# Fitting a minibinder to the strand edge of a cupin

An exposed strand offers backbone hydrogen bonds to a partner, but that partner must also accommodate the side chains around it. On the target here, a cupin, these mix hydrophobic groups with arginines and lysines, so a binder has to cover greasy surface without stranding a charge.

The target sequence was: MAAKIGAQKLGCRLTVVPPGKKAWPFHSHHANEEMFLILEGTGSYRLGQETYPIKAGDLLSAPVGGAETAHQIINDSTAPLKYLAMSTMHEPDIMEYPDSKKFGVFAGSAPGGAKADRRFSAFAFLDDTVGYWEDEE

The starting 90-residue minibinder was: STFAEKLIELAQLFLKLAEKNKDGITTLDMWPKGPNKIQYRIMYHPNGGSFDDDLPDNQELEFDNIDDALAFLKKVKINGETIADGLKAQ

This is the structural model for those sequences.
Amino acid sequence: MAAKIGAQKLGCRLTVVPPGKKAWPFHSHHANEEMFLILEGTGSYRLGQETYPIKAGDLLSAPVGGAETAHQIINDSTAPLKYLAMSTMHEPDIMEYPDSKKFGVFAGSAPGGAKADRRFSAFAFLDDTVGYWEDEE
Amino acid sequence: STFAEKLIELAQLFLKLAEKNKDGITTLDMWPKGPNKIQYRIMYHPNGGSFDDDLPDNQELEFDNIDDALAFLKKVKINGETIADGLKAQ
């Protein structure tokens, strides 16, 4: 019943990041907002052009948008970093990756959702675009 | 056992998997999939990196119910040792 009304809009992820690692690339979502509750450990949080220290008890958010809302959790400590991620799961979505200057598109399943449900997804560099009529007759 | 007891056990086994997976990111995902149904996903990346990259040896397993997720974690081995044995007082 709920699936017929499109009720699946939220998901959560318990994440453990070993010392010296980053869970995901620095990225933003145009359609999905995220929150992160830091459960254990310390690290750094990149948001836009700023970097903040983080510790257990901190609640972080990543609003929708482009590069100015890009974010990344980094475990630059010597112990595991544990956090709960909460996200909306809207599709389609567009992700930007400002460090590598690429974008990703996702339809059928939101980023972080079931890969088997992806009807269309791809990654491309922002500076490698093609003409609208290129390879069309 | 109750759902609450199963969820506690799931989290404990997941954290043990993460402890054994010292060099990689480990995640436990939960999202609703239709009425009264939770989809579970366990991912572990022994070499680090992103879930959507072509990293070798990344593991990604989905389960339609909590009992199947628990069964997987009770059987999974890291370096030839089941992670479930580490939850007993040894």

All structures were computer models, and the effects on binding were predicted from them rather than measured. Each trial mutated the current lead, the best design up to that point.

## The paired strand and its neighbors

Trial 1 combined I25→V, T26→M and N36→D. On the binder's first strand, I25 had packed against target V17 and A23, and T26 had paired its backbone with target V16. Loop residue N36 had no steady contact. Predicted binding improved, and this variant became the current lead. V25 retained only target V17, M26 kept the backbone bond, and D36 stayed unengaged. Binder E19 settled against target P80 and K82, though near the like charge of target E40. A small shift of the binder's helix may have helped, but no mutation could be credited alone.

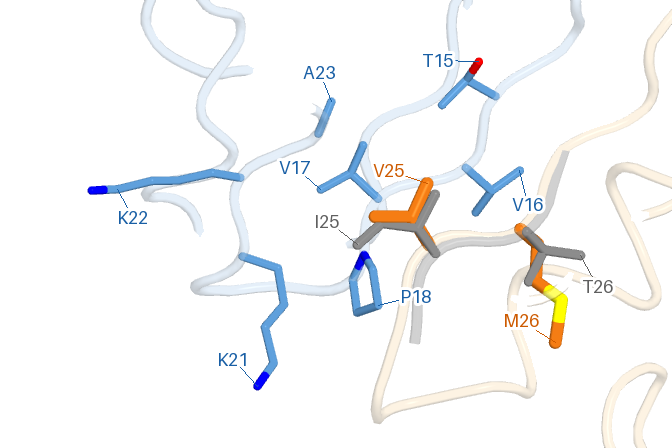
I25→V and T26→M, with old side chains gray, new ones orange and target residues, including V16, V17 and A23, blue. Dashes in these pictures mark polar contacts in a single prediction; the discussion ignores those that don't recur across predictions.

Trial 2 made V25→T, R41→T and E60→L. V25 had rested on target V17, while R41, on the second strand, had hydrogen-bonded to the backbone of target G112 and sat near target R13. E60, on the third strand, had no lasting contact. Calculations indicated that the set was neutral toward complex formation, so the lead stood. T25 only grazed the target, and neither T41 nor L60 engaged it. Relief of repulsion between the arginines may have offset the lost contacts.

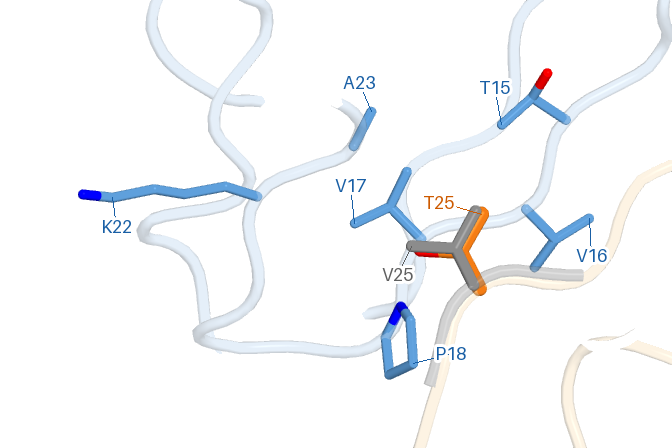
V25→T beside target V17, K22 and A23.

Trial 3 paired A11→V in the first helix with F51→D in a loop. A11 had brushed target L14, and F51 had packed among target W24, H29, F106 and P111. Modelled engagement of the target waned. V11 reached target L14, but binder L28 lost its packing there. D51 hydrogen-bonded to target W24 and still met F106 and P111. Either the rearrangement around target L14 or the loss of the aromatic ring could have been responsible.

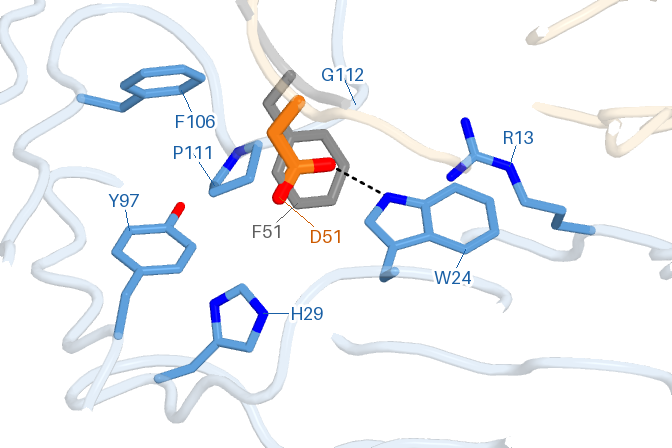
F51→D among target W24, H29, F106 and P111.

Trial 4 introduced T27→K, R41→H and F51→M. On the first strand, T27 had lain against target R13 and T15. R41 had bonded to target G112, and F51 had occupied the patch around target W24. Predicted binding was much weaker. K27 put a positive charge against target R13, H41 made no steady contact, and binder D53 lost its salt bridge to target R118. Since M51 preserved much of the loop's packing, unfavorable electrostatics seemed a plausible cause.

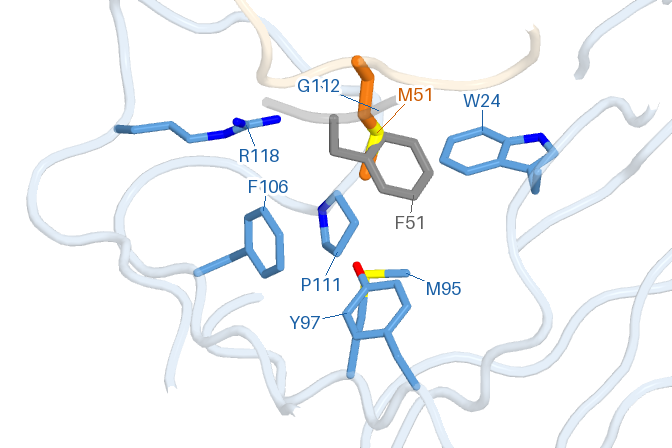
F51→M among target W24, F106, P111 and G112.

Trial 5 tested G24→P and M43→R. G24, in the loop before the first strand, had skimmed target V16 and P18, while M43 on the second strand had no stable contact. Compared with the current lead, the pair produced looser computed binding. P24 remained peripheral, R43 approached target R13, and binder E19 left target P80 and K82. Charge repulsion or proline's restricted backbone may have disturbed the fit.

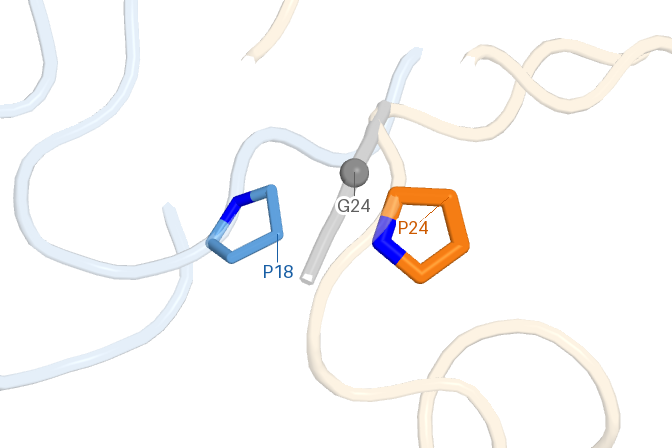
G24→P near target P18.

## The helix and the loops

Trial 6 brought together L15→F, P35→E and E60→Q. Helix residue L15 had leaned on target K82, whereas P35 and E60 had no steady partners. The change was predicted to be about neutral and was not kept. F15 spread across target L14, V16, L39 and K82, and E35 reached target K4. The salt bridge to target R118 passed from binder D53 to D52. The contacts did not explain why broader packing brought no gain.

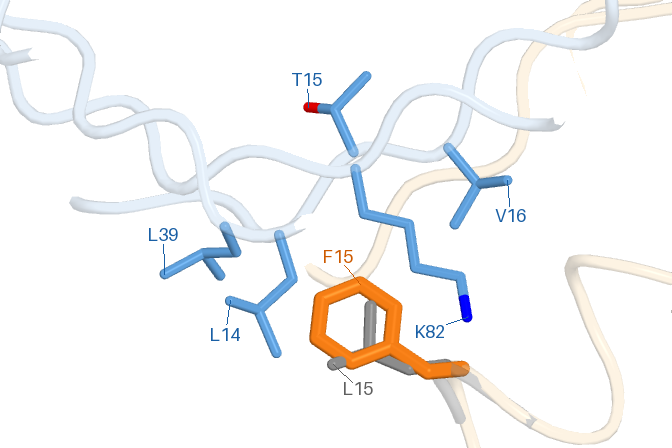
L15→F beside target L14, V16, L39 and K82.

Trial 7 coupled H45→F with F51→D. H45, on the second strand, had made no persistent contact, and F51 had touched target W24, H29, F106 and P111. Predicted binding improved, and both mutations entered the current lead. F45 and binder V25 now packed against target W24. D51 lay against target M95, F106 and P111 and hydrogen-bonded to the backbone of G112.

The same aspartate had been part of a losing pair in trial 3, so its companion mutation mattered. Perhaps F45 replaced the aromatic cover on target W24, letting position 51 take a polar role. A mutation from a losing combination can thus deserve another test.

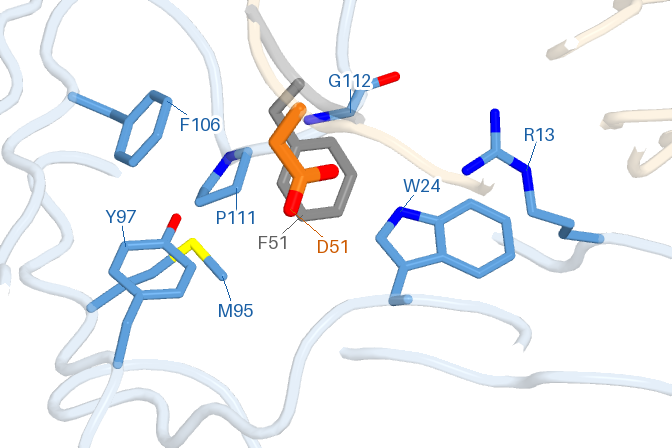
F51→D among target W24, M95, F106, P111 and G112.

Trial 8 made G24→M and L28→W. G24 had lightly touched target V16 and P18, while first-strand L28 had both paired with and packed against target L14. Calculations indicated that the mutations disfavored complex formation. W28 kept both interactions and M24 gained none, but binder L15 lost target L14 and binder E19 lost target P80. The bulky indole may have crowded the helix, or the loop may have needed glycine's flexibility.

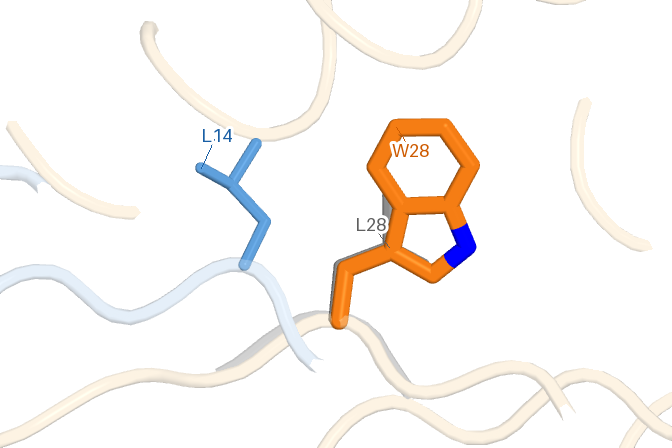
L28→W beside target L14.

Trial 9 combined N21→S, V25→I and G49→Q. Loop residue N21 had grazed target P18, V25 had contacted target V17 and W24, and loop residue G49 had formed a backbone hydrogen bond with target A23. Engagement waned in the models. S21 stayed marginal, I25 exchanged target W24 for A23, and Q49 lost the backbone bond. Binder D51 also released target F106 and G112, although binder D23 gained a salt bridge to target K21. Glycine may have allowed a loop shape that glutamine could not easily adopt.

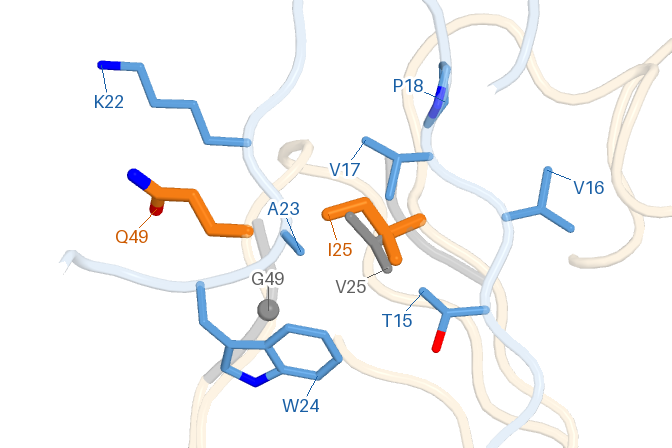
V25→I and G49→Q near target V17, A23 and W24.

Trial 10 tried G24→H and L28→F, again replacing the glycine that skimmed target V16 and P18 and the leucine that rested on target L14. Computed binding was weaker. H24 added no firm contact, and F28 kept the backbone bond but lost the packing. Together with trial 8, this suggested that extra bulk was unwelcome at one or both positions.

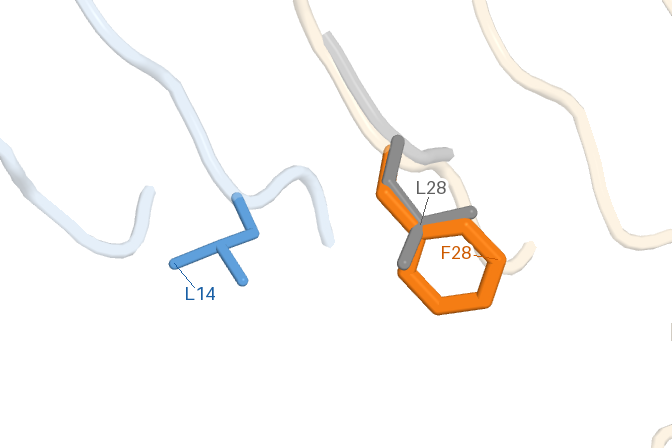
L28→F beside target L14.

Trial 11 paired F14→A with D23→K. Helix residue F14 had packed against target L14, and loop residue D23 had just reached target P18 and K21. Relative to the current lead, the pair gave looser predicted binding. A14 made no steady contact, while K23 remained at the fringe. Removing the ring probably cost hydrophobic packing, and a positive charge near target K21 may have added a penalty.

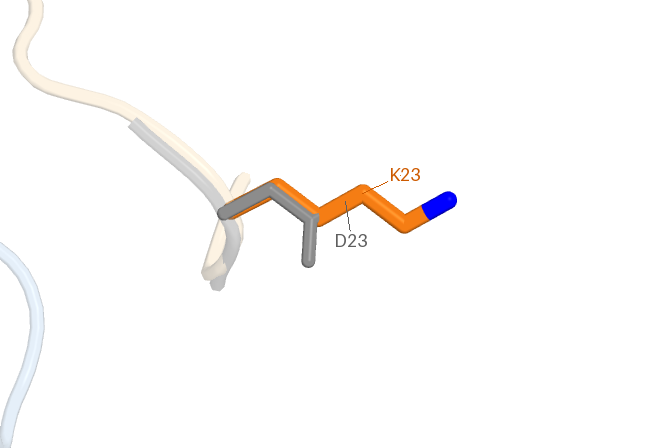
D23→K, with no target residue close enough to be drawn.

## The strand ends and flanking patches

Trial 12 made W31→I and P32→Q at the end of the first strand, where W31 had touched target M89 and P32 had touched target Q8. The models rated the change roughly neutral, and the lead was retained. I31 merely brushed target G112, while Q32 still met target Q8. The tryptophan's contact therefore appeared dispensable in this combination.

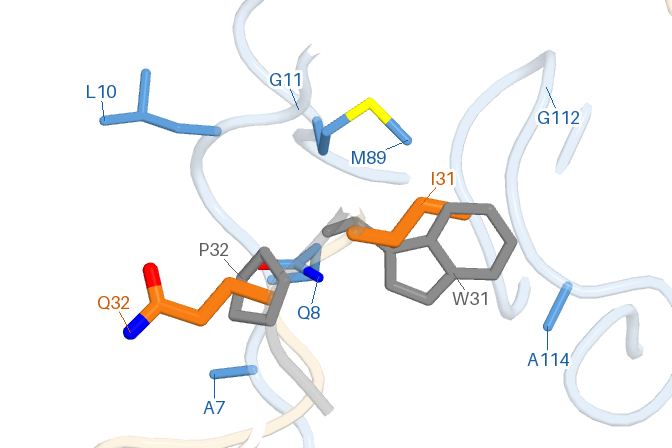
W31→I and P32→Q near target Q8, M89 and G112.

Trial 13 introduced N21→H and F45→Y. N21 had made glancing contact with target P18, and F45 had lain against target W24. Predicted binding was reduced. H21 had no steady contact, while Y45 kept target W24 and hydrogen-bonded to R13, as did binder T27. Binder E19, however, lost target P80 and K82. The new bonds may not have repaid that loss and the cost of stripping water from polar groups.

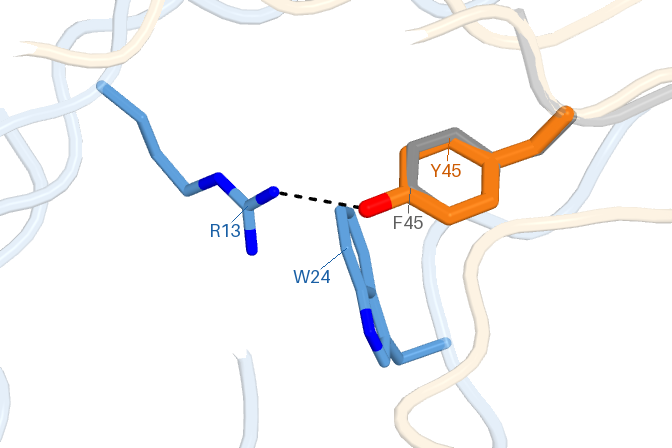
F45→Y beside target R13 and W24.

Trial 14 tested V25→N and P32→F at opposite ends of the first strand. V25 had packed against target V17 and W24, and P32 against target Q8. Calculations indicated little effect on complex formation, leaving the lead unchanged. N25 kept target V17 and bonded to the backbone of K22 and A23, while F32 moved onto target A2, A3 and A7. The new interactions apparently just balanced those given up.

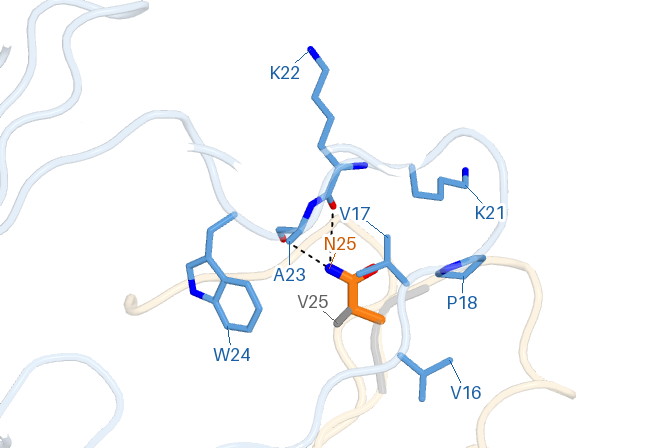
V25→N near target V17, K22, A23 and W24.

Trial 15 combined L15→Y and F45→W. L15 had contacted target L14 and K82, and F45 had contacted target W24. Modelled engagement declined. Y15 traded target L14 for V16, and W45 stayed on target W24, but binder V25 lost its share of that ring. Binder D51 switched its hydrogen bond from target G112 to Y97. The larger side chains may have displaced well-fitted neighbors.

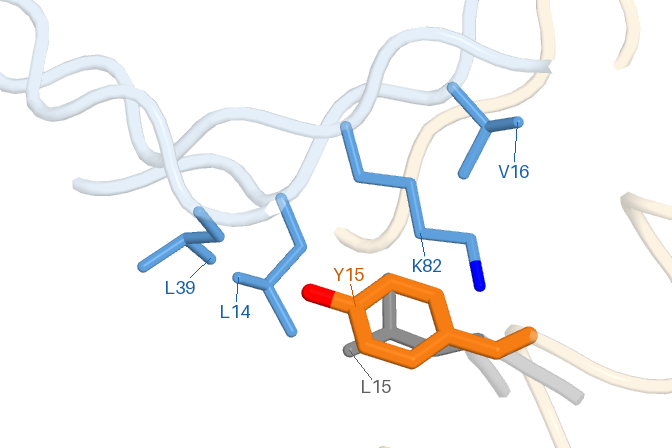
L15→Y beside target L14, V16, L39 and K82.

Trial 16 made M26→F, L28→V and D53→E. M26 and L28 had paired with target V16 and L14, respectively. Loop residue D53 had formed a backbone hydrogen bond to target K115 and a salt bridge to R118. Predicted binding was far weaker. Strand pairing and the salt bridge survived, but E53 lost the bond to target K115, and binder E19 no longer packed against target K82. A longer acid or altered strand packing may have strained the fit, though these modest contact changes did not explain so large a drop.

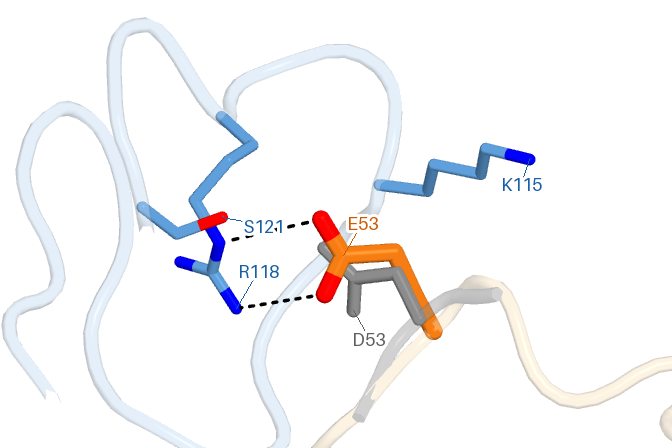
D53→E near target K115, R118 and S121.

## What this target wants from a binder

The best design came from trial 7 and carried I25→V, T26→M, N36→D, H45→F and F51→D. It was predicted to bind far better than the start, with a confidently modelled interface.

Its sequence was: STFAEKLIELAQLFLKLAEKNKDGVMTLDMWPKGPDKIQYRIMYFPNGGSDDDDLPDNQELEFDNIDDALAFLKKVKINGETIADGLKAQ

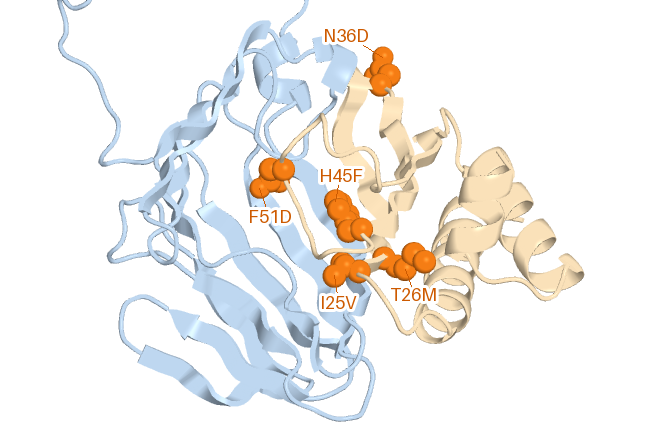
The final complex, with the target pale blue, the binder pale orange and side chains that differ from the start as orange spheres.

The predictions favored a binder strand whose positions 26, 28 and 30 paired with target V16, L14 and C12, with binder D29 forming a salt bridge to target R13. Hydrophobic binder residues F14, L15 and L28 covered target L14, and binder E19 met target K82. Around target W24, the preferred combination was a compact valine at binder position 25 and phenylalanine at 45. The following binder loop did best with glycine at 49 and aspartates at 51, 53 and 54, which between them engaged target G112, K115 and R118.

The predictions disfavored variants that added positive charge near target R13, replaced binder glycines 24 or 49, exchanged binder L28, removed the ring at 14, enlarged the ring at 45 or lengthened the acid at 53. Binder positions 31, 32 and 60 appeared more tolerant, and 25 also accepted small polar side chains. Because every trial changed several residues, each of these preferences remained an inference from combinations.